# Editing a nanobody against Cas6/Cse3/CasE

The target was the type I-E CRISPR-associated protein Cas6/Cse3/CasE from Pseudonocardiaceae: MYLSRLVLNPQAPSVKRGIANVHDMHRTLMSAYPDQPELSAYRQAHGVLWRIDPARTAITQLVQSTTRPDWSRLPEGHVARAPETQSMRQVLDALTPGRRFAFRLLANPTEFSRTAAESPKRLPHRTTEAQVTWLIRQAERYGFVIPSAADGRPDLATTEIPQITGRKKGSRITVYAVRYDGHLVVTDPAALSGALTSGIGRAKAYGCGLLSLASPRAR

The starting binder was a 119-residue nanobody: EVQLLESGGGLVQPGGSLRLSCAASGRTSGIVRMAWFRQAPGKERELVSEITRRGYTNYADSVKGRFTISRDNSKNTLYLQMNSLKPEDTAVYYCNALRYRDGKLYLYWGQGTLVTVSS

Computed backbone of the complex, before any changes:
Amino acid sequence: MYLSRLVLNPQAPSVKRGIANVHDMHRTLMSAYPDQPELSAYRQAHGVLWRIDPARTAITQLVQSTTRPDWSRLPEGHVARAPETQSMRQVLDALTPGRRFAFRLLANPTEFSRTAAESPKRLPHRTTEAQVTWLIRQAERYGFVIPSAADGRPDLATTEIPQITGRKKGSRITVYAVRYDGHLVVTDPAALSGALTSGIGRAKAYGCGLLSLASPRAR
Amino acid sequence: EVQLLESGGGLVQPGGSLRLSCAASGRTSGIVRMAWFRQAPGKERELVSEITRRGYTNYADSVKGRFTISRDNSKNTLYLQMNSLKPEDTAVYYCNALRYRDGKLYLYWGQGTLVTVSS
């Protein structure tokens, strides 16, 4: 399993198209992987998860995959400098019970409406409490826990980002995304390894579901 | 509403032991984690130990190896076994519960129990 860091060139036509239409960003990214014409099967076959981390001076894109990418296949000028790709083996080997990590996750927290018996709909969690609770439930499923901060609340911050938008064959794409930043502690390494590989939540083709880990901050 | 009642505090000599208890009552379904916090005079409240509903435990570095958190599921009671007590452990100890219900998070605090470690 590989993790790549791309610094995008905001002046490149391919980057402008991808920012304006998330489906174009997905298609451009998948061009770095071997043959498969169907995008949904294509992403899954290569285990691709990605996230854009915008900052004041740069647009960084993280890309995780089970297949090694060929970044030379990206459109000319798409990246501002040579991409960096590293194996995730050391991270996966560091998953032991009780180990603490800082993390970031961009996710699409949703639930089915209970009152829509005639027409069930999947609705986003719009309150901070619902967004936090959604992640706590994912953590229980996926072998980690969010430790408590000094005030008794989870060591976790939520940030709503602008909606992710695009079009696929005329159909509108709208993804309500929440960025989570905090700490986690490993409880089940096998379950967490599975979640890192498969991603957490919906909209994985559109830059959600990548759980990224880093060294923890001091307590 | 959840009510938390601590007990087991008291005066003890350095090197001694105490066992704190916290009985939880009321609407206890949906509690996802229980914890012990402490606050010494003039200091900020700090996490001592926590236990999740799945049994994961966490300890502050200052108490690792000396304190043990546990839970009696049949009684909705949280325990803190404190061994090798030091004067620095002197504080009011608070029971805390985090409950998830109907898309909301609730925090509950006990009134606290005083632990004094002095020669």

The site combined a target helix, from E129 to E140, with a loop from V145 to P154 and the nearby V185 and T187. The binder's R33 and E50 hydrogen bonded to that loop, while its F37, L98 and L107 rested against it. Binder residues R53, Y100 and L105 met the helix. Numbering runs sequentially along each chain and follows no antibody scheme.

All structures and outcomes here are computed predictions, and none was verified by measurement. Each step changed the parent sequence, meaning the best design up to that point, and only improvements were carried forward.

Step 1. Where L to V at position 107 was made, predicted affinity was preserved. In this CDR3 position, valine lay against the target's G152 and R153 as leucine had, although the binder's E50 lost its packing with target S148. A shorter hydrophobic side chain seemed sufficient, but with no gain the parent kept leucine.

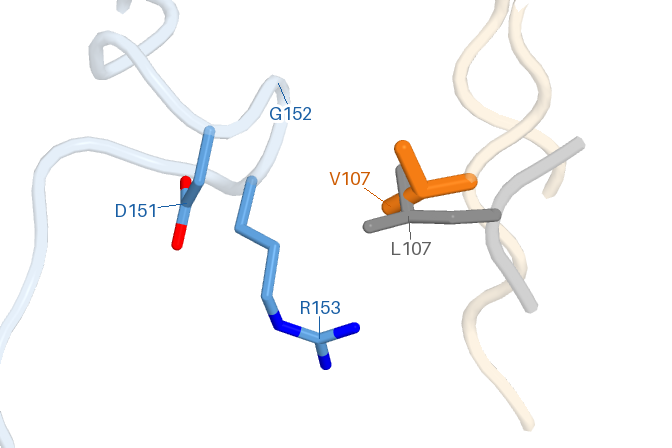
L to V at position 107, with the old side chain in gray, the new one in orange and target residues D151, G152 and R153 in blue. Only one of the repeated predictions is pictured each time, with dashes for its possible hydrogen bonds; the text goes by what most predictions agree on, which may be fewer bonds.

Step 2. When Y to I at position 59 was applied, modelled binding stayed flat. This CDR2 residue lost its backbone hydrogen bond to target R219. The binder's Y56 also lost contact with target V185, and its R53 came near the similarly charged target R137. Together these changes appeared to cost little.

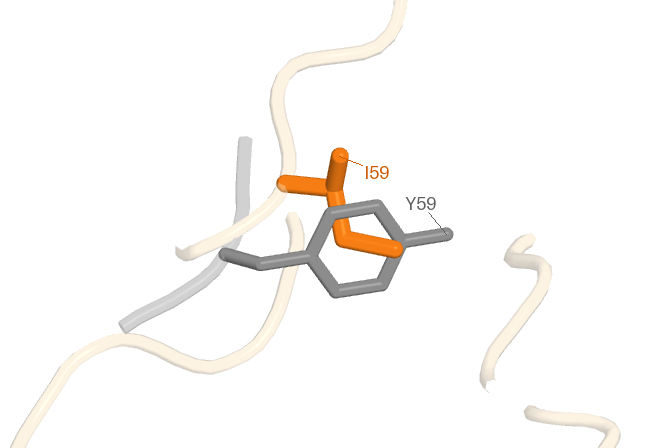
Y to I at position 59, with no target residue near enough to be drawn.

Step 3. With R to S at position 54 and N to S at position 96, binding was expected to be comparable. R54 in CDR2 had only grazed target E140, and N96 in CDR3 had only brushed target G152. Neither serine held a lasting contact, so there was probably little to lose.

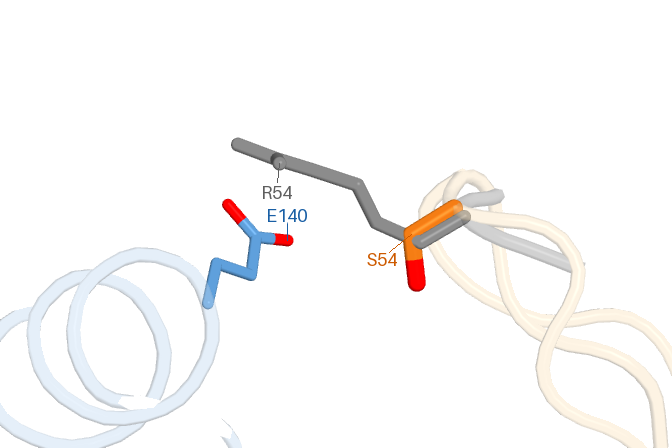
R to S at position 54, beside target E140.

Step 4. Where L to K at position 107 was made, predicted affinity fell steeply. Leucine had rested on the target's G152 and R153, but the lysine variant could not be placed reliably on the target. Since valine was tolerated, a plausible cause was the exchange of a nonpolar contact for a positive charge next to an arginine.

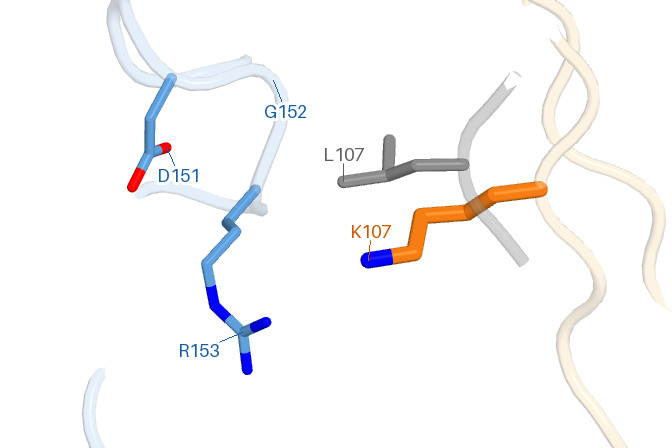
L to K at position 107, with target D151, G152 and R153.

Step 5. When R to S at position 53 was applied, computed binding held level. The substitution removed a salt bridge between CDR2 and target E140, and serine found no partner of its own. The binder's E50 also stopped packing against target S148. Salt bridges near solvent often contribute little because water competes for both charges, which may have been the case here.

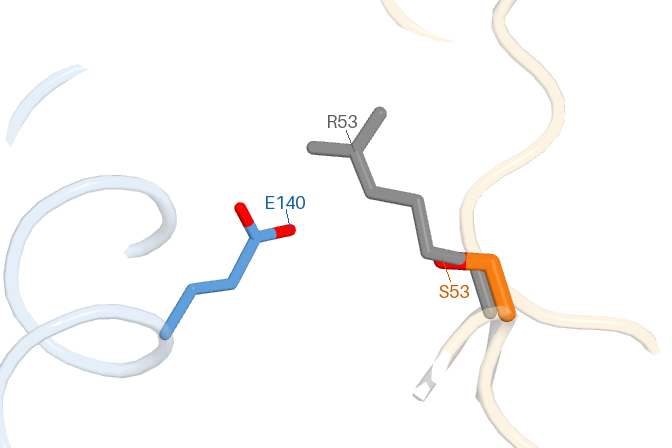
R to S at position 53, beside target E140.

Step 6. With G to P at position 103, binding was predicted to be much the same. Glycine in CDR3 had skimmed the target's E129 and A130, whereas proline sat against A130 and made a backbone hydrogen bond to target T133. The binder's L105 reached target I136, and its D102 gained a salt bridge with target R137 but approached the negative target E111. Gains and costs may have cancelled.

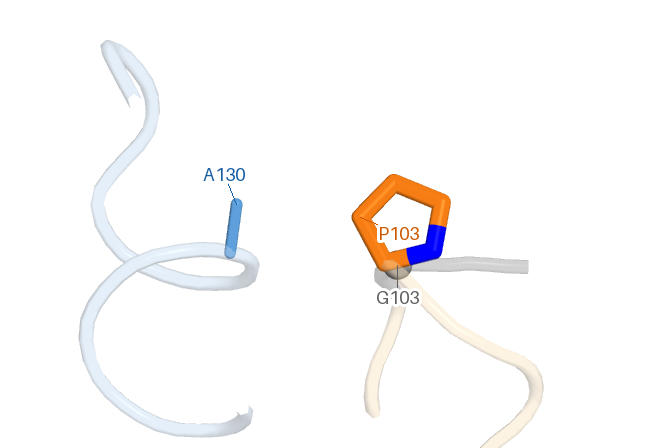
G to P at position 103, beside target A130.

Step 7. Where R to Y at position 53 was made, modelled affinity was maintained. The salt bridge to target E140 disappeared again, and the aromatic ring made no stable contact in its place. This supported the idea that the charge pair was dispensable.

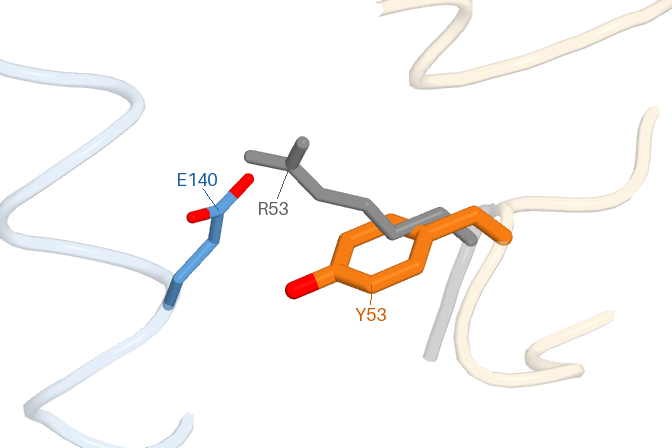
R to Y at position 53, beside target E140.

Step 8. When L to R at position 105 was applied, predicted binding went down sharply. Arginine in this CDR3 position still touched target V132, as leucine had, but the binder's L98 lost its hold on target P154. A long, charged side chain probably suited this nonpolar spot poorly and disturbed the packing next door.

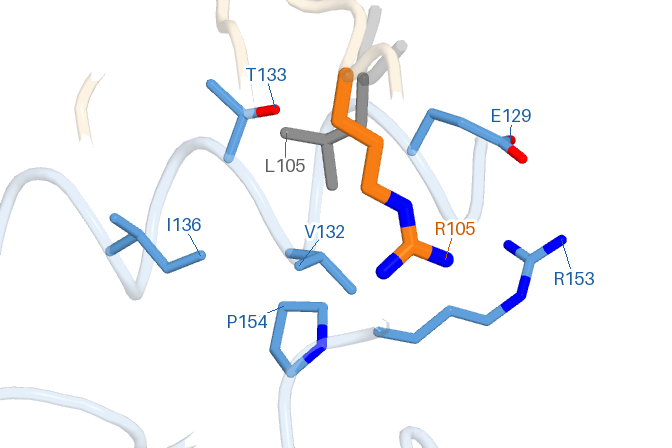
L to R at position 105, among target E129, V132, T133, I136, R153 and P154.

Step 9. With L to W at position 98, binding was expected to be similar. Leucine in CDR3 had leaned on target P154. Tryptophan kept that contact, spread onto the target's I136, S148 and R153, and hydrogen bonded to its G152 backbone. Binder K104 and L105 gained contacts with target E129 and P154 respectively, while binder E50 lost its packing with target S148. There was evidently room for a large ring, but the extra contacts brought no clear benefit.

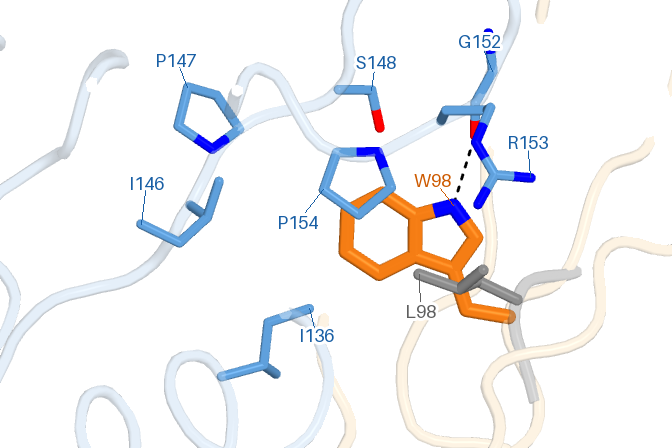
L to W at position 98, with target residues including I136, S148, G152, R153 and P154.

Step 10. Where R to F at position 53 was made, predicted affinity was about unchanged. Like serine and tyrosine, phenylalanine gave up the salt bridge with target E140 and did not settle on the target. The position seemed indifferent to both size and charge.

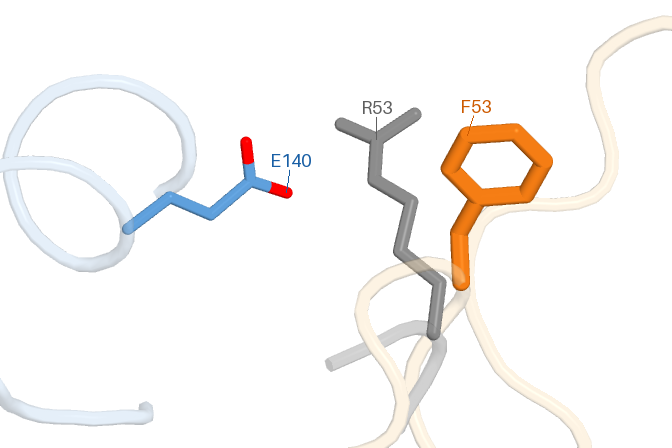
R to F at position 53, beside target E140.

Step 11. When L to R at position 98 was applied, computed binding went down. Arginine traded the packing against target P154 for a hydrogen bond to target S148, and the binder's R54 gained one to the backbone of target E140. These bonds probably could not repay the loss of a hydrophobic contact and the cost of taking a charge out of water.

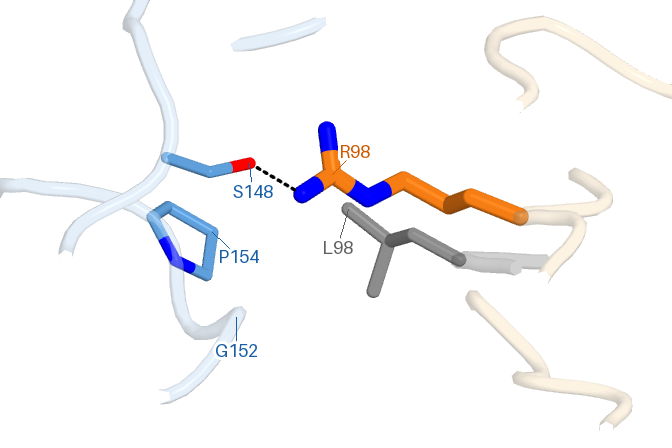
L to R at position 98, with target S148, G152 and P154.

Step 12. With L to H at position 98, binding was predicted to be far poorer. Histidine lay against the target's R153 and P154 and hydrogen bonded to its G152 backbone, while binder E50 lost its packing with target S148. The tolerated tryptophan had done all this too, so the contacts do not explain the drop. Histidine's greater polarity is one possible reason.

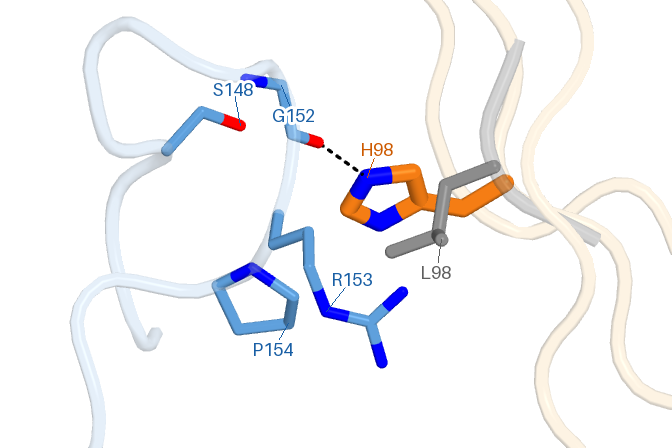
L to H at position 98, with target S148, G152, R153 and P154.

Step 13. Where Y to G at position 100 was made, predicted affinity climbed. Tyrosine in CDR3 had rested on target T133, whereas glycine made no persistent contact, and binder E50 no longer packed against target S148. Those losses do not account for a gain, though glycine may have let CDR3 relax in this particular sequence. The variant became the parent sequence.

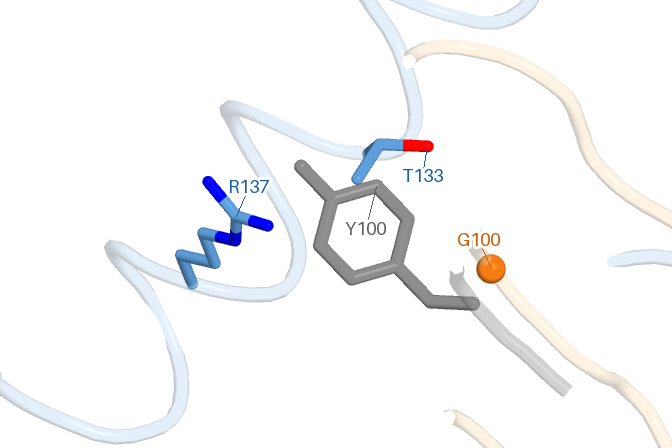
Y to G at position 100, with target T133 and R137.

Step 14. When L to R at position 98 was applied to this new parent, modelled binding dropped a long way. Leucine had still been lying against target P154, and with arginine no trustworthy arrangement of the complex emerged. Arginine had now fared badly in both backgrounds, which strengthened the case for a hydrophobic residue here.

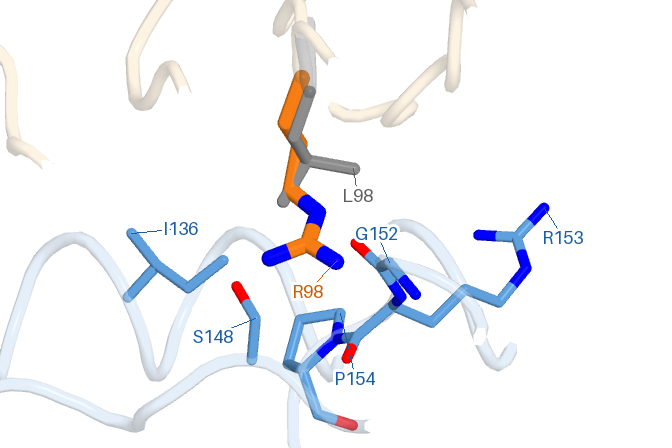
L to R at position 98, laid onto the earlier design's pose, with target I136, S148, G152, R153 and P154.

Step 15. With Y to G at position 56, binding was expected to be better. The CDR2 tyrosine had covered the target's V145, V185 and T187, while glycine only brushed V145 and T187. However, binder E50 now packed against target P147 and binder N58 against target V185, although binder L105 lost a backbone hydrogen bond to target E129. Removing the ring may have let its neighbours sit closer. This became the parent, carrying both G56 and G100.

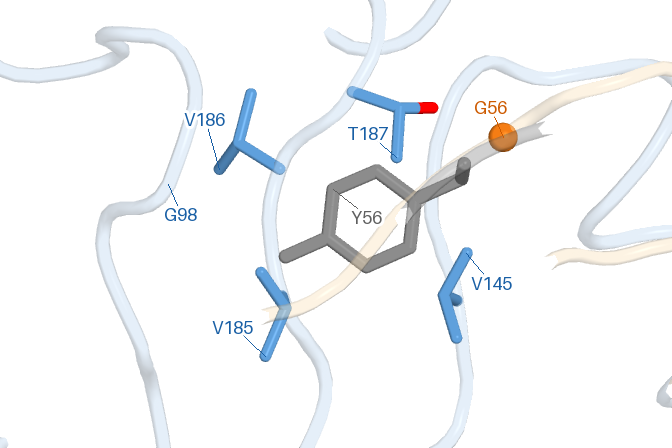
Y to G at position 56, with target G98, V145, V185, V186 and T187.

Step 16. Where S to D at position 29 was made, computed affinity held steady. Neither residue at this CDR1 position kept in touch with the target, so the new negative charge presumably had nothing to act on.

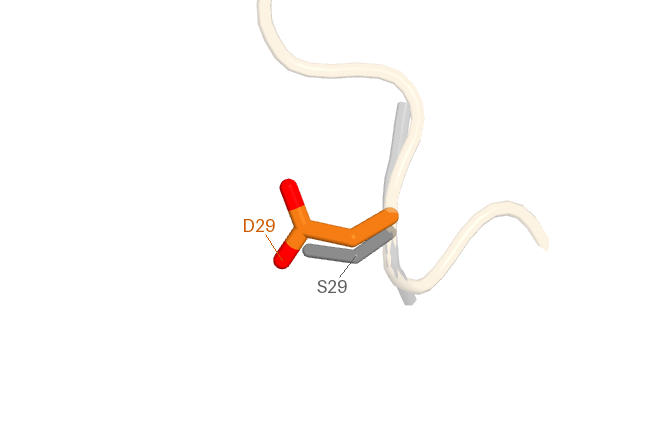
S to D at position 29, with no target residue close enough to be shown.

Step 17. When N to L at position 58 was applied, predicted binding weakened. Asparagine in CDR2 had touched target V185. Leucine added the target's V145 and P147, and binder E50 also reached V145. These contacts look favorable and leave the result unexplained. The parent kept asparagine.

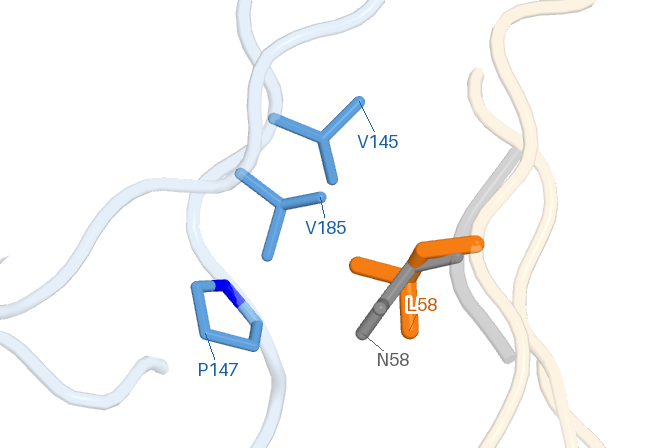
N to L at position 58, with target V145, P147 and V185.

Step 18. With V to L at position 32 and G to Y at position 100, binding was predicted to be stronger. Valine in CDR1 had touched target I136, and the longer leucine reached target T133 as well. The restored tyrosine lay across the target's E129, A130 and T133, where in the starting design it had packed only against T133. Fuller coverage of the helix may explain the gain, and the altered surroundings may have suited tyrosine better than before. The substitutions came together, so neither can take the credit alone, and both were kept.

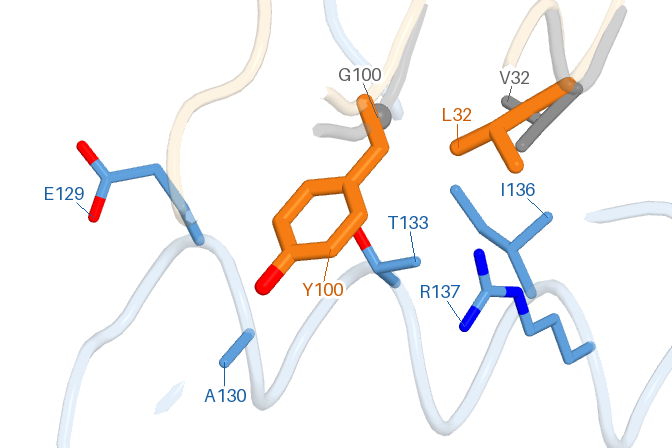
V to L at position 32 and G to Y at position 100, with target E129, A130, T133, I136 and R137.

That variant was the best design overall: EVQLLESGGGLVQPGGSLRLSCAASGRTSGILRMAWFRQAPGKERELVSEITRRGGTNYADSVKGRFTISRDNSKNTLYLQMNSLKPEDTAVYYCNALRYRDGKLYLYWGQGTLVTVSS

It was predicted to bind far better than the start, with a confidently modelled interface. Because position 100 had returned to tyrosine, the only net changes were V to L at position 32 and Y to G at position 56.

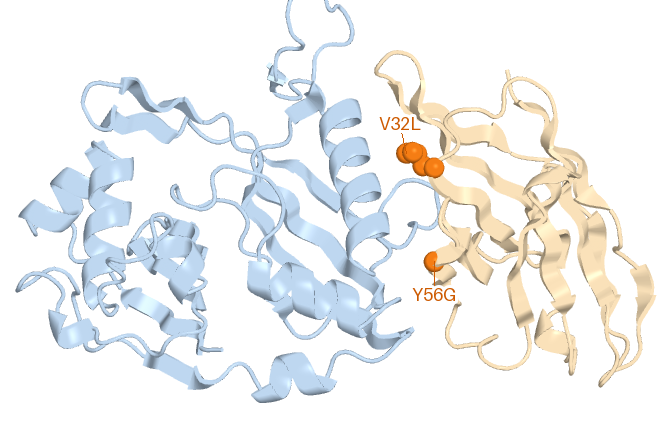
The whole final complex, with the target in pale blue, the binder in pale orange and the side chains that differ from the start as orange spheres.

Against this target, the predictions favored hydrophobic CDR3 side chains on the loop and the adjoining helix. That meant leucine or tryptophan at binder position 98 against target P154, leucine at 105 against target V132, and leucine or valine at 107 against target G152 and R153. In the final model, the binder's R33 and E50 hydrogen bonded to target S148, and its framework residues F37 and W109 lay around target G152, though none of these was varied.

Around that core, the predictions favored L32 together with Y100 on the binder's helix-facing side, and glycine at 56 with asparagine at 58 near the target's V145 and V185. Binder positions 29, 53, 54, 59, 96 and 103 accepted the substitutions tried, even at the cost of the salt bridge to target E140. The models argued against arginine or histidine at 98, arginine at 105, lysine at 107 and leucine at 58, and against assuming that added contacts would mean tighter predicted binding.